# Designing a minibinder against a histidine phosphatase family protein

The target is a histidine phosphatase family protein from a Planctomycetota bacterium.

Target sequence: MSKEVHATLLLLRRGPLAVKWDSAALGQTDPPLNRGVAPQERAALDALAEYRPHRVLASDLKRARTTAERLAVKVGASFAVRRDLREQRFGSWQGRPWSEIVASEQKAAITFLNDFCRSTPPRGESLTAVARRVNKAILAEVRRHQRKVVCYVGHAGPIRCLIAHALGLPLEQVQRMQLDPFGLSVIRYQGDASVLALLNHPTGGDRPGGLPG

Starting minibinder: MSFKEAFKRLDELYKELAKAVKSSLEFFNTFNLPKDEKKFLKKIERKFKKAEKKYEELKKDDEDDPEVKVDKMQLLIQDALELLFMMYTAFN

A model of the two together, with the target as the first chain:
């Protein structure tokens, strides 16, 4: 039985959000991309289009779905959104400022920082659970697209989990990966092997002349 | 537990958290970060310097009663934890 896969997986981290989210537990809260991202997003779409993706996937969260949909239209790719491709669920912490959470739930906050792979915010999920659902979903899509390019537009947690799986990296080590908004990572599957061809490659627009206003 | 014993335990915890904040800041300062992330990191550094100044003042303070000192140390711990989570979610 052949299990060989020959495909390319593009991993784009979604763009930036409004500054207020820098200090809050985002998780699966559903804010849109920040206003004024259009030049950076356009540059990211242009970079991804060079790979000629046939399939574009995203979570159903607006901050990923919006860019993924634009990519699919731009290149004529098939497009799907899926709930199992979402960022880690932070449960009752979602939407709350970290200052509030650490003041009212200090013990749970410390536990989470000490064991982020297995710890679960109240009514949330562990990073281990994210890894399981995201790898299952993405690898099934990659297997269905032999010798093609699949693109996932999504979130730092899922992308780290996918890269860790491809490299055989323990999940406890995923924080060693820097992923920026609109950063591009590329995995190439060649039979039983997988190669990380790019990690966190910048796709952003020009600094001069590329910014709105 | 007396307030003096509580303060000693919280002091040890704050020092551990502050060390983690400092280590994380040093780690991220080794990267050539985009402008917005540099601004965010400088905001974290400024908040941390403010917390460290308050901590040094608190350690030198002989006049506040022990309960007040425990409350102030607890706020510093919350500040350090907030900074760790902000860096965890922004850069990870």

All structures here are computed, so every effect on binding is a prediction rather than a measurement.

## Contacts around the rim

Step 1 mutates the starting binder with F31Y and M86R. F31 grazes target Q178, and M86 rests against target S23. Predicted binding is about the same, so the starting design remains the current lead. Both replacements keep those contacts, suggesting that these sites tolerate polar groups.

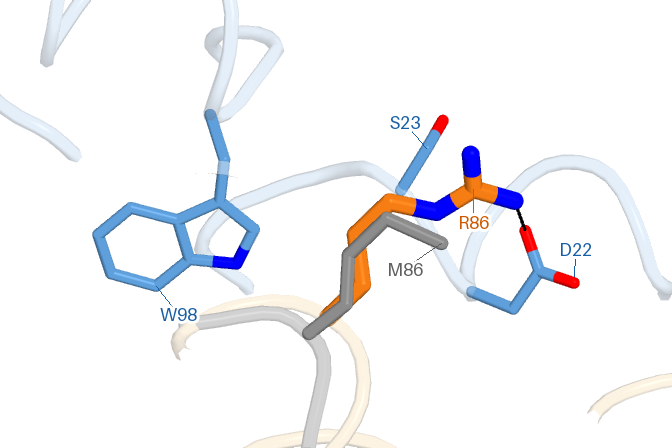
M86R near target D22, S23 and W98, with the old side chain gray, the new one orange and target residues blue. Only one of the repeated predictions is pictured each time, with dashes for its possible hydrogen bonds; the discussion ignores those that don't recur across predictions.

Step 2 combines Q74K and A90Q. Q74 hydrogen-bonds to target Q106, while A90 brushes target R13. The pair is expected to hurt and is dropped. Neither new residue holds a steady contact, and binder E82 and T89 stop packing against target W98, although T89 gains a hydrogen bond to it. Losing the bond to Q106 may contribute.

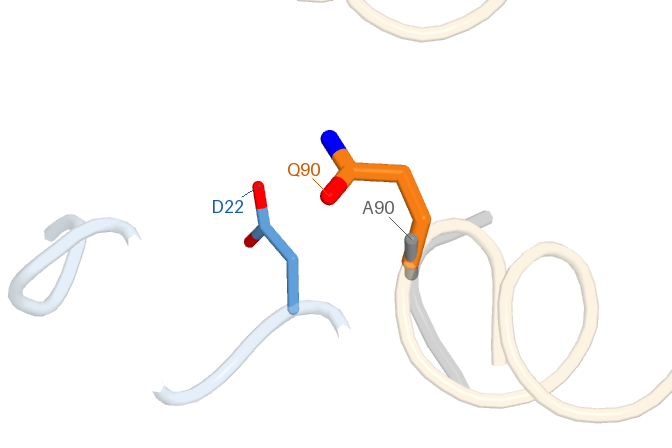
A90Q beside target D22.

Step 3 tries F40Y and N92H. F40 lies against target D22; N92 hydrogen-bonds to target Q175 and, through its backbone, to target R160. The predicted effect is neutral, and the lead stands. Y40 only skims D22 and neighboring S23. H92 loses the bond to Q175 but packs against both partners and keeps the backbone bond, so gains and losses may cancel.

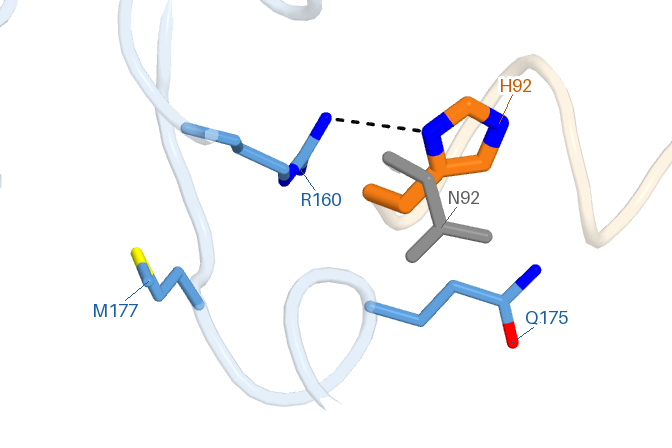
N92H with target R160, Q175 and M177.

## The middle of helix 3

Step 4 makes F85V and M86Y. Binder F85 sits among target W98, V102, A109, F112 and L113, while M86 meets target S23. This variant is predicted to bind far worse and is discarded. The model cannot place it reliably. Short, branched valine probably underfills the hydrophobic pocket, though the tyrosine may also matter.

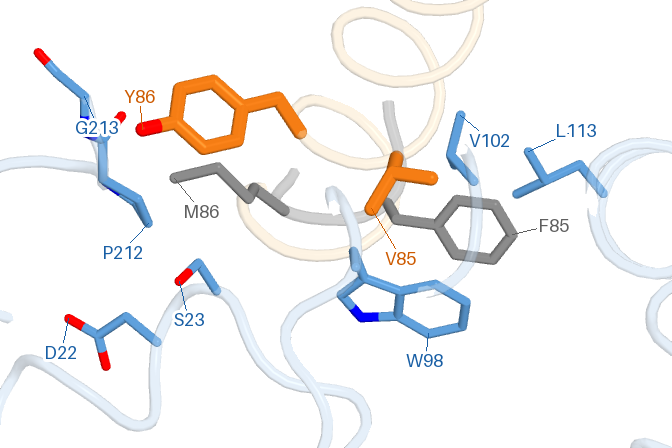
F85V and M86Y with target S23, W98, V102 and L113.

In step 5, E37K replaces a glutamate close to the like-charged target D180, and L81G removes a leucine lying against target V102, Q106 and I110. The predicted effect is strongly negative, so neither is kept. No dependable binding arrangement emerges. Glycine gives up nonpolar packing and tends to destabilize helices, which could mask any benefit from the charge reversal.

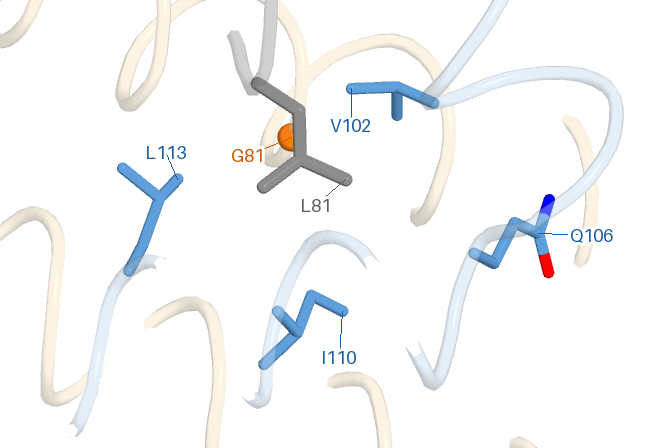
L81G facing target V102, Q106, I110 and L113.

Step 6 pairs I77L, at a residue that grazes target Q106, with F85V in the pocket beside target W98. By the model, this design is much less likely to bind, and the lead is unchanged. Its position on the target is again uncertain. Valine has now fared badly with different partners, which points toward it without isolating it.

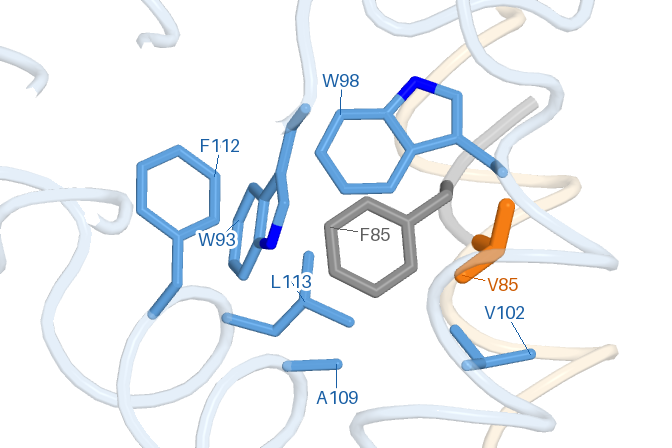
F85V among target W98, V102, A109, F112 and L113.

Step 7 introduces E82Y, where glutamate lies against target W98 and S99, and F85Y, in the adjoining pocket. The modelled interface deteriorates sharply, and both are rejected. With no trustworthy complex, the cause is open: a hydroxyl at 85 may be buried without a partner, or a ring at 82 may crowd the surface.

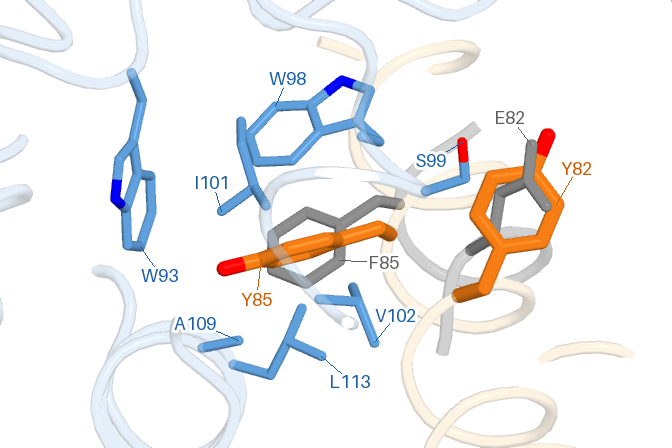
F85Y and E82Y near target W98, S99, V102 and L113.

Step 8 tests I77Y and E82P, replacing the light touch on target Q106 and the packing against target W98 and S99. These mutations are expected to hurt greatly and are set aside. The model finds no convincing placement. Proline lacks the backbone NH needed within a helix, so it plausibly distorts helix 3.

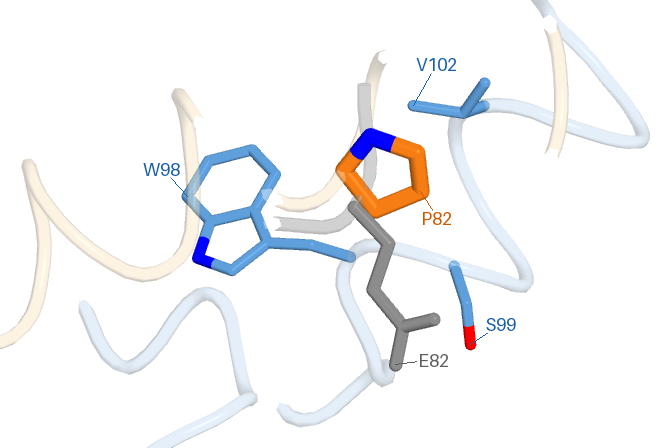
E82P next to target W98, S99 and V102.

Step 9 applies F85Q and Y88R. F85 occupies the pocket, and binder Y88 leans on target F112 and Q175. Predicted binding is far worse, leaving the starting design as the current lead. No reliable structure shows the new contacts, but a polar amide and a charge probably suit this largely nonpolar patch poorly.

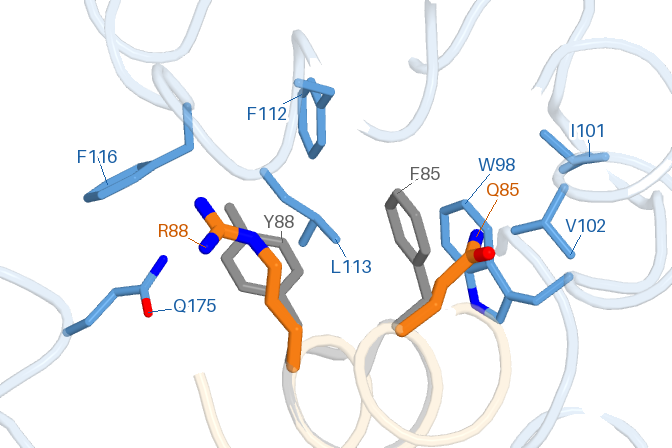
F85Q and Y88R, laid onto the earlier design's pose, with target W98, F112, L113 and Q175.

## Around target W98 and L113

Step 10 makes A20R and T89N. A20, on helix 1, has no steady target contact, and T89 packs against target W98. The variant is predicted to bind better and becomes the current lead. R20 hydrogen-bonds to target N114 and the backbone of target L113. N89 stays against W98 and hydrogen-bonds to it and to the backbones of target D22 and A24. Arginine's reach and asparagine's compact amide both seem to find polar partners, and either could account for the gain.

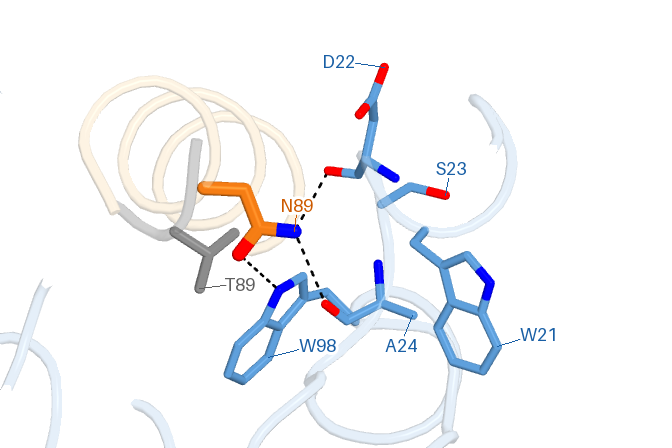
T89N with target W21, D22, S23, A24 and W98.

Step 11 combines Q78N and F85L. Q78 rests on target V102 and A103, while F85 spans the pocket from target W98 to L113. The modelled interface improves, and both mutations are carried forward. N78 keeps V102 and adds a hydrogen bond to target Q106. L85 retains target W98, F112 and L113, and binder Y88 gains a hydrogen bond to target Q88. The pocket evidently does not require a ring; leucine may work because it reaches farther than valine while remaining nonpolar.

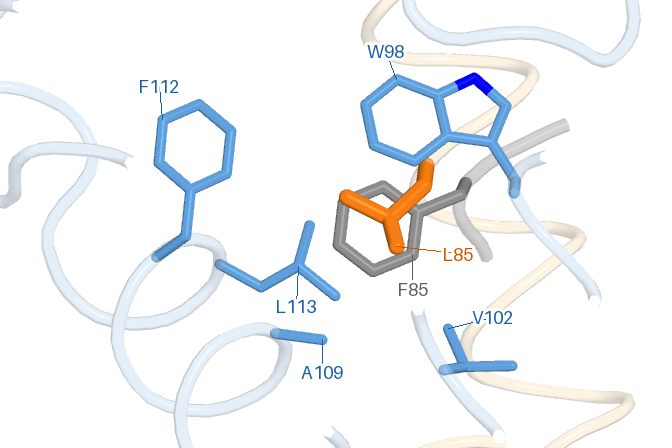
F85L among target W98, V102, A109, F112 and L113.

Step 12 tries F27L and E82D. F27 skims target Q175 and R176, and E82 lies against target W98 and S99. Little change in binding is expected, and the lead stands. L27 has no lasting contact, whereas D82 keeps both partners and hydrogen-bonds to the S99 backbone. Either acid appears to fit at 82.

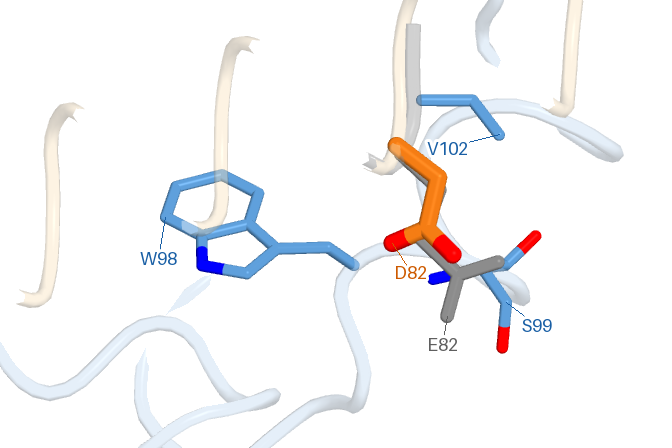
E82D beside target W98, S99 and V102.

Step 13 introduces N78S and A90S. N78 contacts target V102 and Q106, and in the current lead the backbone of A90 hydrogen-bonds to target R13. The predicted effect is negative, so neither is retained. Both serines make only glancing contact, and both hydrogen bonds disappear. Serine may be too short to do asparagine's job at 78.

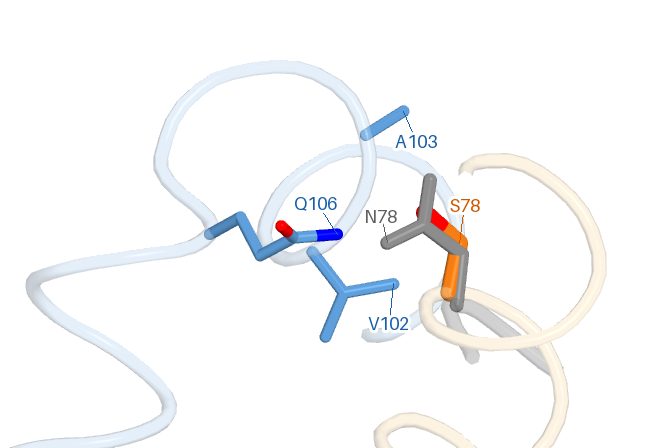
N78S facing target V102, A103 and Q106.

Step 14 tests N78L and N89F. N78 hydrogen-bonds to target Q106; N89 packs against target W98 and now bonds to the backbones of target W21 and A24. The model rates this variant less likely to bind, and it is dropped. L78 rests on target V102 and A103, and F89 on target F90, W98 and F112. The added nonpolar packing apparently does not repay the lost hydrogen bonds.

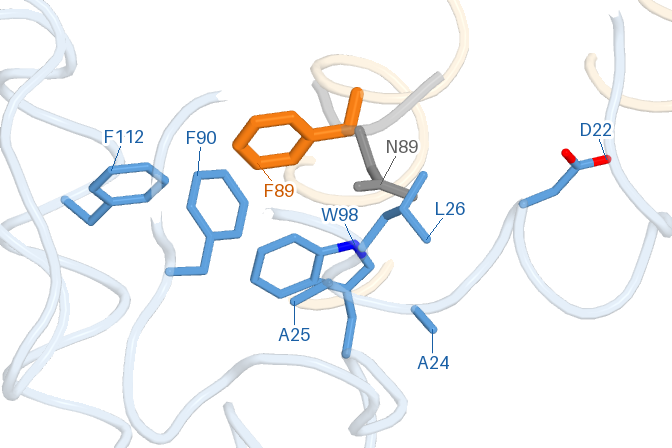
N89F with target D22, A24, F90, W98 and F112.

## The far end of helix 3

Step 15 makes Y88W and A90I. Binder Y88 hydrogen-bonds to target Q88 and packs against target F90, F112, F116 and Q175; binder A90 has its backbone bond to target R13. The pair is expected to help and becomes the current lead. W88 gives up Q88 and Q175 but adds target W98 to its aromatic neighbors, and binder N89 regains bonds to target D22 and W98. Because I90 only brushes R13, the larger ring at 88 is the likelier contributor, though it is not tested alone.

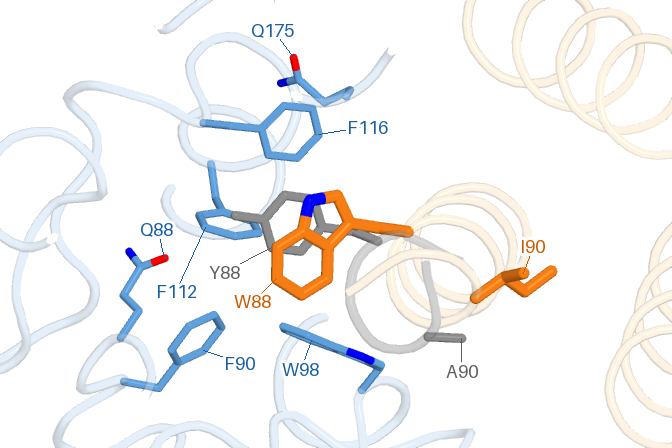
Y88W and A90I with target Q88, F90, W98, F112, F116 and Q175.

Step 16 pairs M86L and F91K. M86 meets target S23, while F91 packs against target Q178 and bonds through its backbone to target R160. Predicted binding holds level, and the lead is retained. L86 keeps S23, and K91 loses Q178 but preserves the backbone bond, which needs no particular side chain.

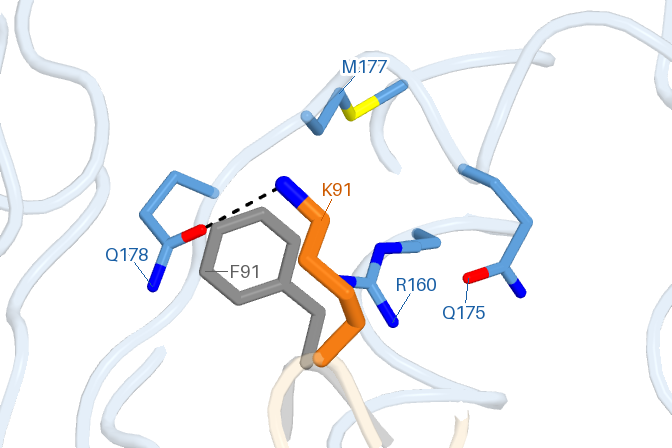
F91K near target R160, Q175, M177 and Q178.

## The complete interface

The best design comes from step 15 and carries A20R, Q78N, F85L, Y88W, T89N and A90I. It is predicted to bind far better than the starting design, and its interface is modelled with confidence.

Final sequence: MSFKEAFKRLDELYKELAKRVKSSLEFFNTFNLPKDEKKFLKKIERKFKKAEKKYEELKKDDEDDPEVKVDKMQLLINDALELLLMMWNIFN

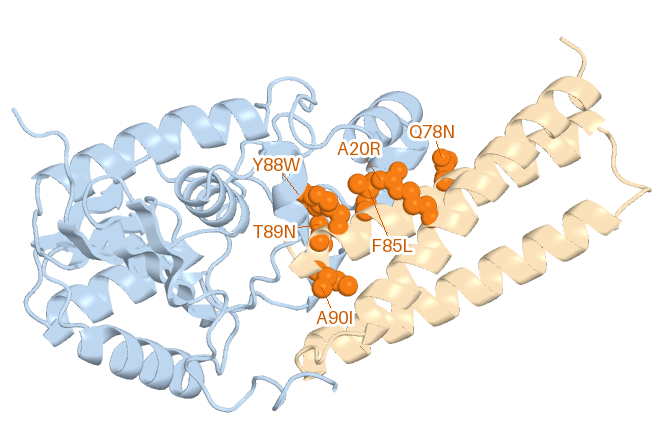
The whole final complex, with the target pale blue, the binder pale orange and side chains that differ from the start as orange spheres.

Since the mutations come in pairs, preferences at single positions remain inferences. The predictions favor an intact helix 3 with a nonpolar center: leucine at 81 against target V102 and I110, leucine at 84 against target L113, leucine or phenylalanine at 85, and a large aromatic at 88 among target F90, W98, F112 and F116.

Around that center, they favor hydrogen-bonding side chains. Binder Q74 and N78 meet target Q106, N89 links target W98 with the backbones of D22 and A24, and R20 reaches target L113 and N114. Either acid serves at 82. Positions 86, 91 and 92 appear more permissive, with the binder's tail staying bonded to target R160.

The predictions argue against glycine at 81, proline or tyrosine at 82, valine, glutamine or tyrosine at 85, and arginine at 88. They also disfavor lysine at 74, serine at 78, and trading the asparagines at 78 and 89 for nonpolar side chains.